# Minibinder variants against an HTH marR-type domain-containing protein

The target is an HTH marR-type domain-containing protein from Actinomycetes.

Target sequence: MQSVDPDEGAQTVHRLRALAVELNLLGAEFAQLHGLHTTDLRALICILDADRAGLVATPGWLGSQLGINSASVTALLDRMEKADLIRRDRDADDRRRSLLAVTPRAVDLGRTFFGPLIDRTASVLDDFDAPERATISRFLDGVNRAVTVERQAGAQRTDGAESRSRTRRAGDPA

Starting binder sequence: SEEEEERRREEARRIMERILKELKESGEIDSSRASVLRFRFRMYQEYYPDDPFYALYFLRYMLR

In silico complex, binder last:
């Protein structure tokens, strides 16, 4: 297999960025309609994705995923629980932690709002056969992992800059 | 009656526990995941009190 032309790689990234902008605008509309912060919507998606992947969502894990501190996670969860979009429960098998789950209301609202997008996407996929759809899925998964790696590399650069500048800290070490 | 509804909820709960036990024994889930699924099941029974078996539909489907 030969290497991809650098121009094709750049064009692919440009297309992904354009799509991300459109998805963000759609998500912002959903958040605004329901009195949510943009971060609240991101949290809902993280918890749903964890469930699909068979992972366990906890407040500590969520803070790590969103890049926000524990106080911000608490405020976010309080807002979302008050809006009946999320529930918390003490883990019966490990009482040191809370489990997070989206409510049926959140799932239903999401399906109502994103249903048309799902239908339009299904229509697009109708032009592809099963092997082609599998290839598309593999590509999307691979790009998602690549973006995750790049985000981790950025976090390491920020940590290096932070050690050179002691007056710029993300928070207390404790 | 509330006694009859509670009996139906308990029956659904027993089925849920059997399913979780089977999934743990097969290695498809661990104890932590089972706790999440049990929590979701109880929440769904609370939201759909007139159909206590409805929560079972999402138990297997959302394991993926």
């Amino acid at each position: 297999m030969q290497s991809v032309d650098p121009d094709e790689g750049a064009q692919t990234v440009h297309r992904l960025r354009a799509l991300a902008v459109e998805l963000n605008l759609l998500g912002a509309e959903f958040a605004q309609l329901h009195g949510l912060h943009t971060t609240d919507l991101r949290a809902l998606i993280c918890i749903l994705d964890a469930d699909r992947a068979g992972l366990v969502a906890t407040p500590g894990w969520l803070g790590s995923q969103l890049g926000i501190n524990s106080a911000s996670v608490t405020a976010l969860l309080d807002r979302m629980e008050k809006a009946d979009l999320i529930r918390r429960d003490r883990d019966a098998d490990d009482r040191r932690r809370s489990l997070l789950a989206v409510t049926p209301r959140a799932v239903d609202l999401g399906r109502t709002f994103f249903g048309p997008l799902i239908d339009r996407t299904a229509s697009v996929l109708d032009d592809f056969d099963a092997p082609e759809r599998a290839t598309i899925s593999r590509f999307l998964d691979g790009v998602n992992r690549a973006v995750t790696v790049e985000r981790q590399a950025g976090a390491q650069r920020t940590d290096g800059a932070e050690s050179r500048s002691r007056t710029r800290r993300a928070g207390d070490p404790a | 009656s509330e006694e009859e509804e509670e009996r139906r909820r308990e029956e659904a709960r027993r089925i849920m526990e059997r399913i979780l036990k089977e999934l743990k024994e097969s290695g498809e889930i661990d104890s932590s995941r089972a706790s999440v699924l049990r929590f979701r099941f109880r929440m769904y029974q609370e939201y759909y009190p007139d159909d206590p078996f409805y929560a079972l539909y999402f138990l297997r489907y959302m394991l993926r």

All structures here are computed rather than measured, as is every verdict on whether a swap strengthens binding, weakens it or leaves it alone.

## Helix 2 at the target's Asp89–Asp93 stretch and Asp51

Ser35Gln, in binder helix 2, is predicted to bind much more tightly than the starting design. Serine hydrogen-bonds to target Asp91 and Asp93. Glutamine instead bonds to Asp89 and the backbone of Arg90 and Ala92, and lies against Leu99. Its longer side chain probably brings an amide, which can both donate and accept hydrogen bonds, to groups that serine cannot reach. Among other shifts, binder Ser32 takes over the bond to Asp91. This mutant becomes the parent, the design on which further swaps are made and judged.

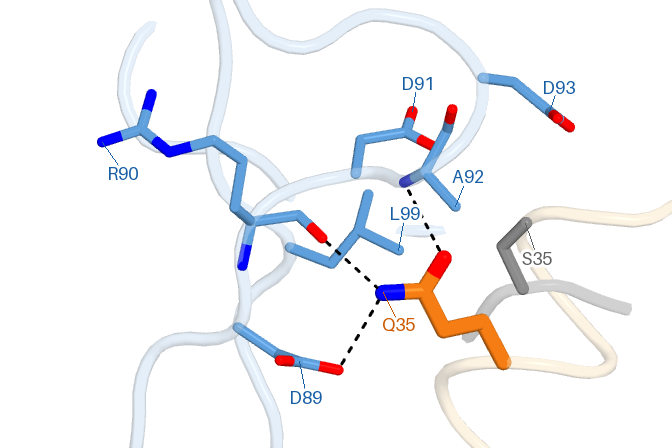
Ser35Gln, with the old side chain in gray, the new one in orange, and target residues including Asp89, Arg90, Ala92 and Leu99 in blue. The close-ups each come from a single predicted structure, whose polar contacts are dashed; some don't hold up in repeat predictions, and the text doesn't count them.

Arg33Ile, near the start of helix 2, gives much weaker predicted binding. The parent's arginine forms a salt bridge with target Asp51, hydrogen-bonds to its backbone and rests against Gly54 and Val56. The mutant cannot be placed reliably on the target, plausibly because a short hydrocarbon side chain offers Asp51 neither a charge nor a hydrogen bond. Arg33 stays.

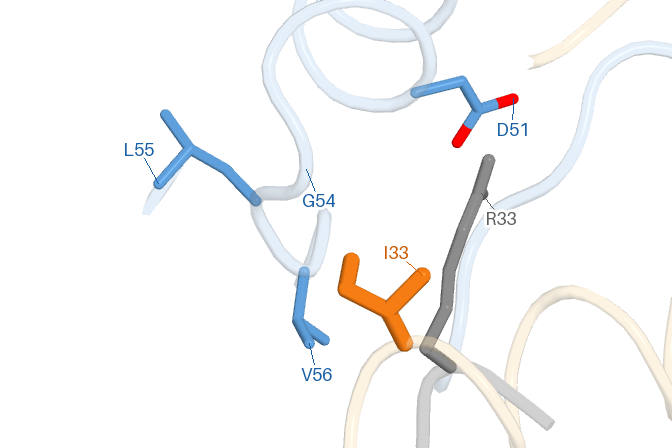
Arg33Ile beside target Asp51, Gly54, Leu55 and Val56.

## Helix 3 and the face of helix 2 along the target's strands

With Phe58Met, in helix 3, the binder is predicted to bind more tightly, and this mutant is the new parent. Phenylalanine sits against target Val107, whereas methionine only grazes Arg111. Binder Tyr47 also loses its packing against target Asp84 and its hydrogen bond to Arg87, so the contacts do not explain the gain.

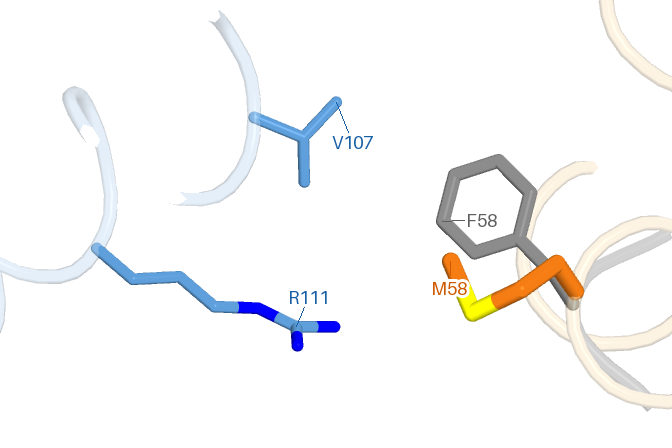
Phe58Met with target Val107 and Arg111.

A mutant combining Ser32Lys and Phe39Asn in helix 2 with Tyr61Asp in helix 3 is predicted to bind far more weakly. In the parent, Ser32 hydrogen-bonds to target Asp91 and Arg97, Phe39 covers target Arg87 through Asp89 and Ala101, and Tyr61 just brushes target Arg111. No dependable model of the mutant complex emerges. Lysine near Arg97 could be repelled, and asparagine would cover less of the strands, but the effects cannot be separated. None of these swaps is kept.

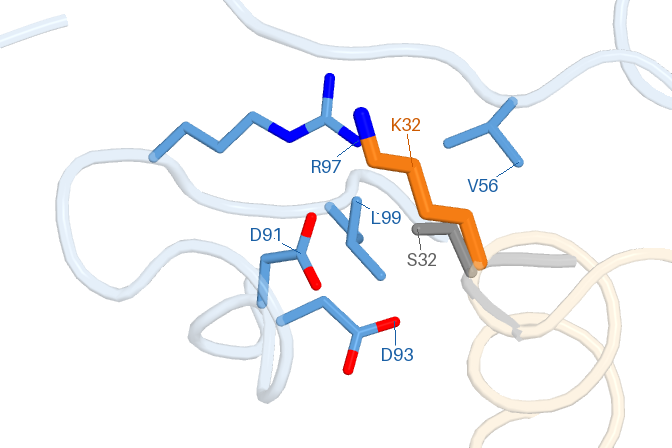
Ser32Lys overlaid on the parent's pose, with target Asp91, Asp93, Arg97 and Leu99.

Met43Ile, midway along helix 2, weakens predicted binding sharply. Methionine touches target Arg87, Ala101, Thr103 and Pro104, and isoleucine keeps all but Ala101. Although some contacts form elsewhere, binder Ser32 and Gln35 lose their hydrogen bonds to target Asp91 and Asp89, respectively. The shorter, branched side chain may seat the helix differently, which would show how a conservative-looking swap can disturb contacts several turns away. The parent keeps Met43.

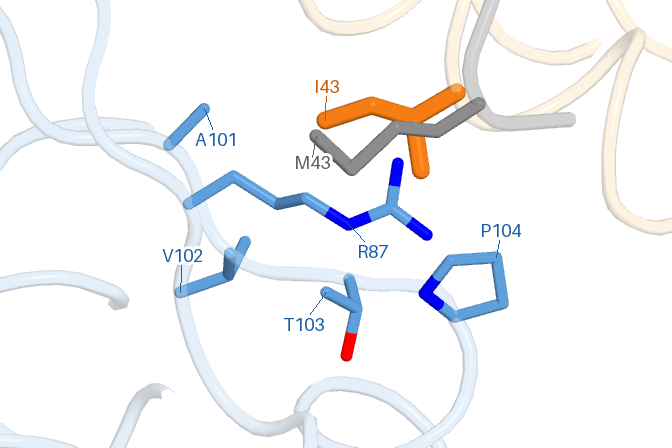
Met43Ile among target Arg87, Ala101, Thr103 and Pro104.

## The N-terminal turns of helix 2

Gln35Arg is predicted to bind much more weakly and is dropped. Glutamine bonds to target Asp89 and the backbone of Arg90 and Ala92, while the arginine mutant has no well-defined position on the target. A positive charge might seem suited to this aspartate-rich stretch, but arginine is probably too long for the site, and its side chain cannot accept a hydrogen bond as an amide can.

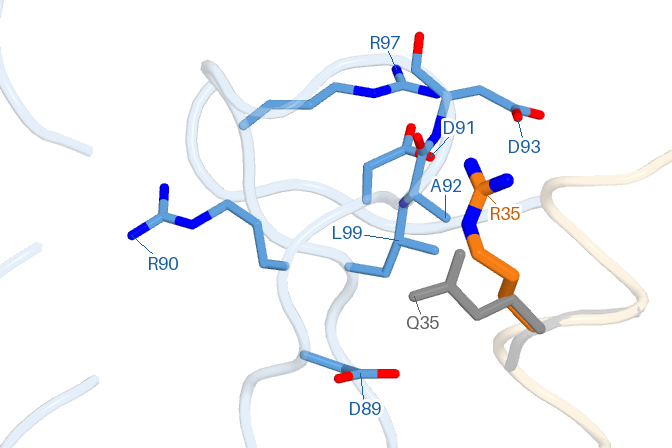
Gln35Arg superimposed on the parent's pose, near target Asp89 through Asp93, Arg97 and Leu99.

For Gln35Leu, predicted binding is also far weaker than the parent's. Leucine could in principle keep glutamine's contact with target Leu99, but its side chain makes no hydrogen bonds, and the modelled complex is uncertain. Similar bulk without the polar tip appears insufficient, and the swap is discarded.

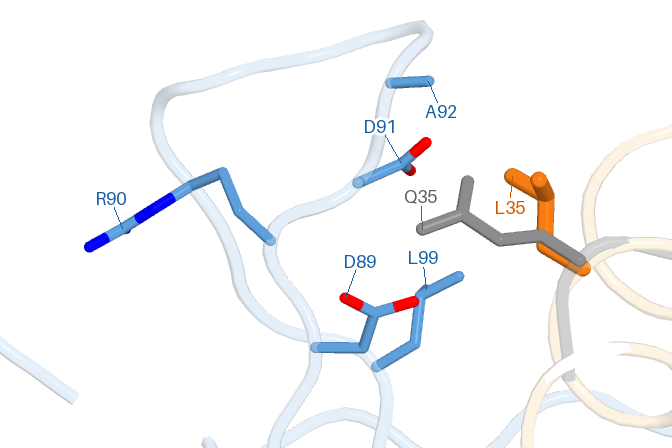
Gln35Leu placed on the parent's pose, with target Asp89, Arg90, Ala92 and Leu99.

The Arg33Val mutant is expected to bind much more weakly, leaving the parent unchanged. Valine cannot replace arginine's salt bridge and backbone hydrogen bond with target Asp51, and no trustworthy binding arrangement is found. Together with the isoleucine result, this suggests that a branched hydrophobic residue near target Val56 is no substitute for the polar link.

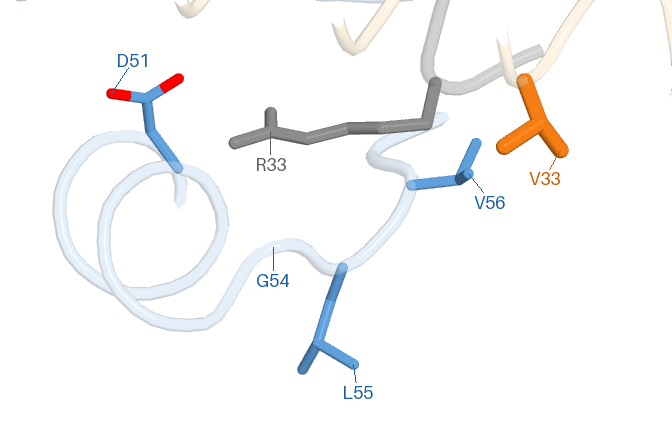
Arg33Val next to target Asp51, Gly54, Leu55 and Val56.

Gln35Ser restores the starting residue and is predicted to bind far more weakly. Serine is presumably too short to reproduce glutamine's bonds to target Asp89, Arg90 and Ala92. It reaches Asp91 and Asp93 in the starting design, but here the binder's placement is too uncertain to assign contacts. Gln35 is retained.

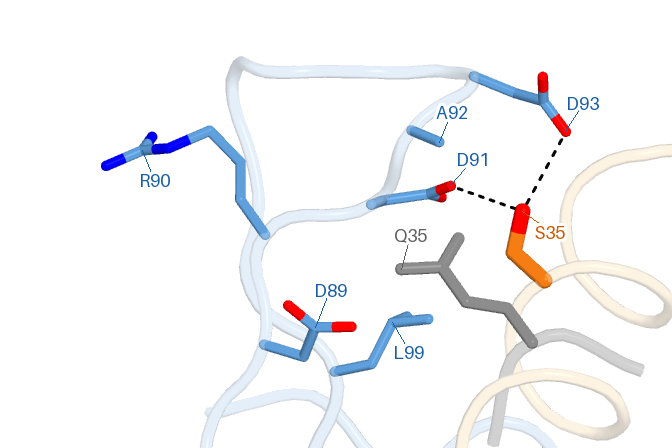
Gln35Ser with target Asp89 through Asp93 and Leu99.

## The middle and C-terminal end of helix 2

Made together in helix 2, Gln35Thr, Phe39Met and Arg40Asn give a mutant predicted to bind more weakly. Threonine still touches target Leu99 but lacks glutamine's hydrogen bonds. Methionine lies along target Arg87 through Asp89 as phenylalanine does, trading Ala101 for Leu99. Asparagine loses arginine's salt bridge to target Asp51 and only skims Ala101 and Val102, and binder Met43 also leaves Ala101. The missing polar bonds are a likely cause, though no swap is tested alone here. The parent stands.

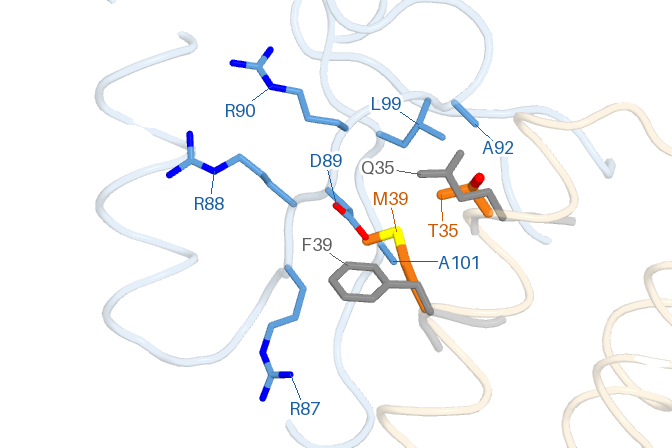
Phe39Met and Gln35Thr along target Arg87 through Arg90, Ala92, Leu99 and Ala101.

Tyr47Asn, at the far end of helix 2, brings a large drop in predicted binding and is not kept. Tyrosine hydrogen-bonds to target Asp84 while leaning on Pro104, and the mutant yields no convincing complex. Asparagine can form hydrogen bonds, but it probably lacks the length and the flat ring needed to serve both partners.

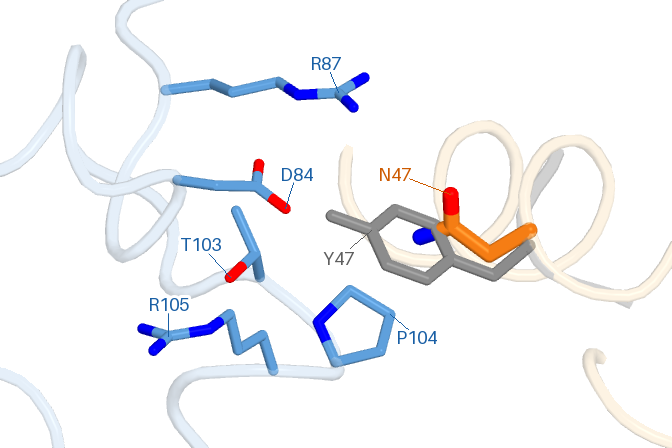
Tyr47Asn overlaid on the parent's pose, with target Asp84, Arg87, Pro104 and Arg105.

When Arg33Lys and Tyr47Leu are combined with Tyr48Asn, in the loop after helix 2, the binder is predicted to bind much more weakly. In the parent, Arg33 holds target Asp51, Tyr47 spans target Asp84 and Pro104, and Tyr48 has only a glancing contact with target Asp108. The mutant's position is unresolved. Lysine keeps the charge without arginine's broad hydrogen-bonding tip, and leucine has no hydroxyl for Asp84. Either could matter, as could the loop swap, and all three are set aside.

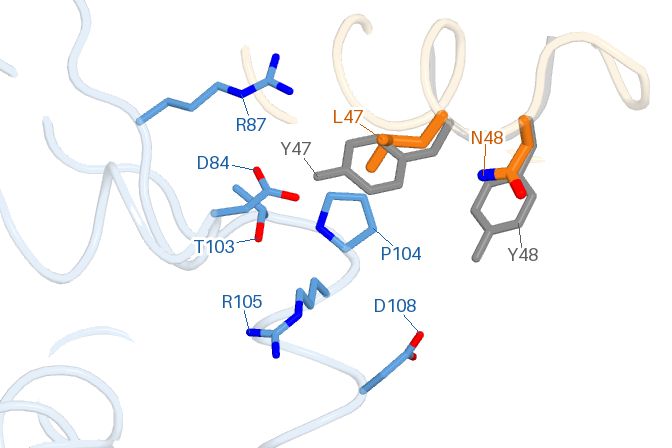
Tyr47Leu and Tyr48Asn mapped onto the parent's pose, near target Asp84, Pro104 and Asp108.

## The three helices and the target surface from Arg87 to Arg111

A mutant carrying Ala12Asn in helix 1, Phe39Met in helix 2 and Met58Arg in helix 3 is predicted to bind more tightly. Position 12 has no lasting contact with the target before or after. Met39 keeps phenylalanine's partners, target Arg87, Arg88, Asp89 and Ala101. Arg58 comes close to target Arg111, a pairing of like charges that is usually unfavorable. Elsewhere, binder Ser31 gains a hydrogen bond to target Asp93, which may help, but the contacts give no clear explanation and no single swap can take the credit. All three pass into the new parent.

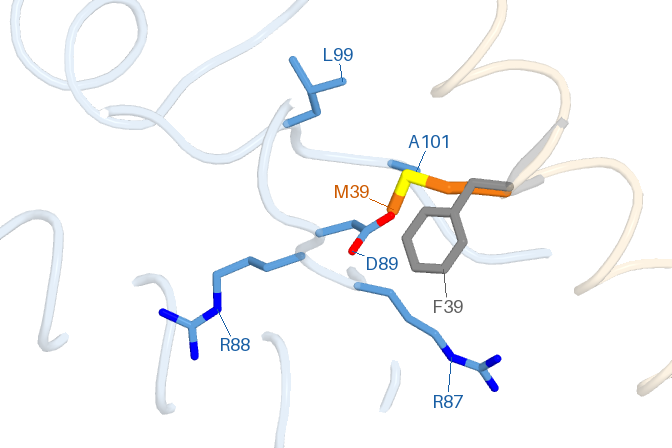
Phe39Met against target Arg87, Arg88, Asp89, Leu99 and Ala101.

Val36Ala, in helix 2, is predicted to bind far more weakly. Valine rests on target Leu99, and with alanine the binder finds no reliable seat. Trimming the side chain to a methyl group probably leaves a gap beside this leucine, which binder Ser32 and Gln35 also touch. Val36 remains.

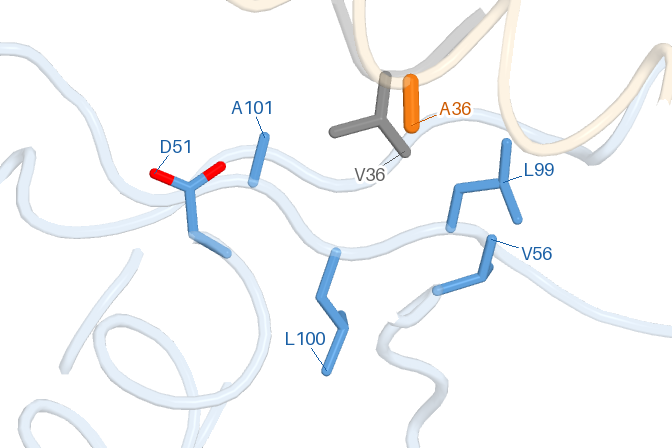
Val36Ala with target Val56, Leu99, Leu100 and Ala101.

Tyr44Arg, late in helix 2, makes modelled binding much weaker and is rejected. Tyrosine lies against target Pro104, which arginine hardly reaches. New packing by binder Arg40 on target Asp51 and by binder Tyr48 on Pro104 does not compensate. Aromatic rings pair well with proline, so a flexible, charged side chain is likely a poor replacement.

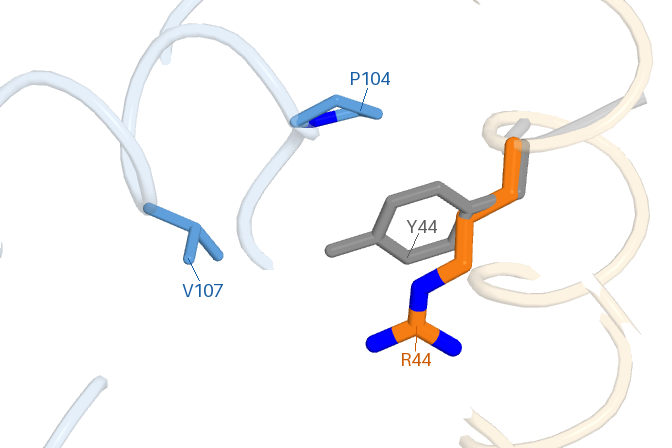
Tyr44Arg near target Pro104 and Val107.

With Arg40Lys, in the middle of helix 2, the binder is predicted to bind more weakly. Lysine preserves the salt bridge to target Asp51 and packs against that residue, but gives up arginine's contacts with Ala101 and Val102. Charge thus seems to be only part of the job, in keeping with the loss of close packing in the earlier mutant containing Asn40. Arg40 is kept.

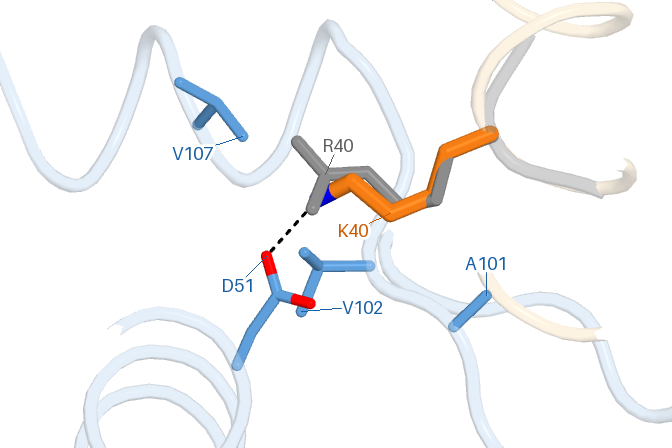
Arg40Lys among target Asp51, Ala101, Val102 and Val107.

Tyr47Trp leads to far weaker predicted binding, so tyrosine stays. In this parent it hydrogen-bonds to target Asp84 and contacts Pro104 and Arg105, whereas the mutant cannot be positioned with confidence. Tryptophan is aromatic but bulkier, and its hydrogen-bond donor sits in a different place. Read alongside the asparagine result, this suggests that the site favors tyrosine's combination of ring size and terminal hydroxyl.

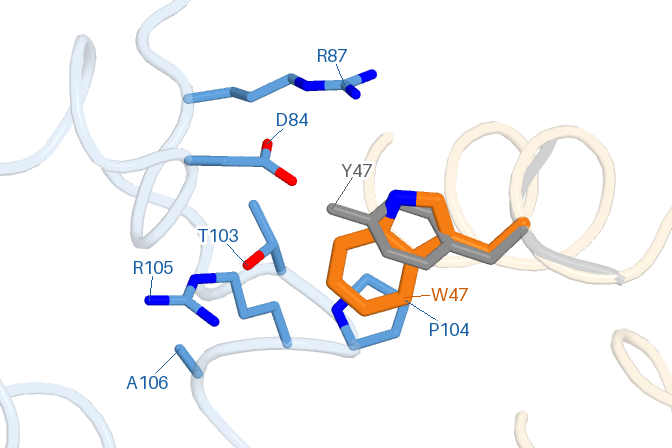
Tyr47Trp superimposed on the parent's pose, with target Asp84, Arg87, Pro104 and Arg105.

## The whole interface

The best design overall carries Ala12Asn, Ser35Gln, Phe39Met and Phe58Arg, the last reached by way of methionine. It is predicted to bind much more tightly than the starting design, and its interface is modelled with confidence.

Final binder sequence: SEEEEERRREENRRIMERILKELKESGEIDSSRAQVLRMRFRMYQEYYPDDPFYALYRLRYMLR

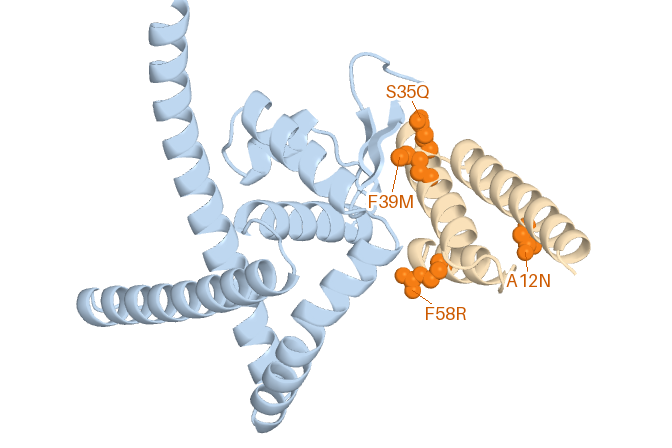
The final complex, with the target in pale blue, the binder in pale orange and the side chains that differ from the start as orange spheres.

The predictions favor a binder whose helix 2 carries the interface, with polar side chains of suitable length and shape. Gln35, the one swap that alone gives a large predicted gain, bonds to target Asp89 and the nearby backbone. Arg33 and Arg40 both pair with target Asp51 while packing against surrounding residues, and Tyr47 links target Asp84 with Pro104. Binder Ser31, Ser32 and Glu46 add polar contacts whose separate contributions are untested.

For packing, the models favor Val36 against target Leu99, the unbranched Met43 reaching target Ala101, and the Tyr44 ring on target Pro104. Binder position 39 covers the target's strands with either methionine or phenylalanine, while positions 12 and 58 offer no clear chemical rule.

The predictions argue against branched hydrophobic residues at binder positions 33 and 43, a shorter, nonpolar or positively charged replacement at 35, and a smaller side chain at 36. They also disfavor lysine at 40, arginine at 44, and asparagine or tryptophan at 47. Against this target, keeping a residue's chemical class is often not enough to preserve predicted binding, because reach and shape appear to matter too.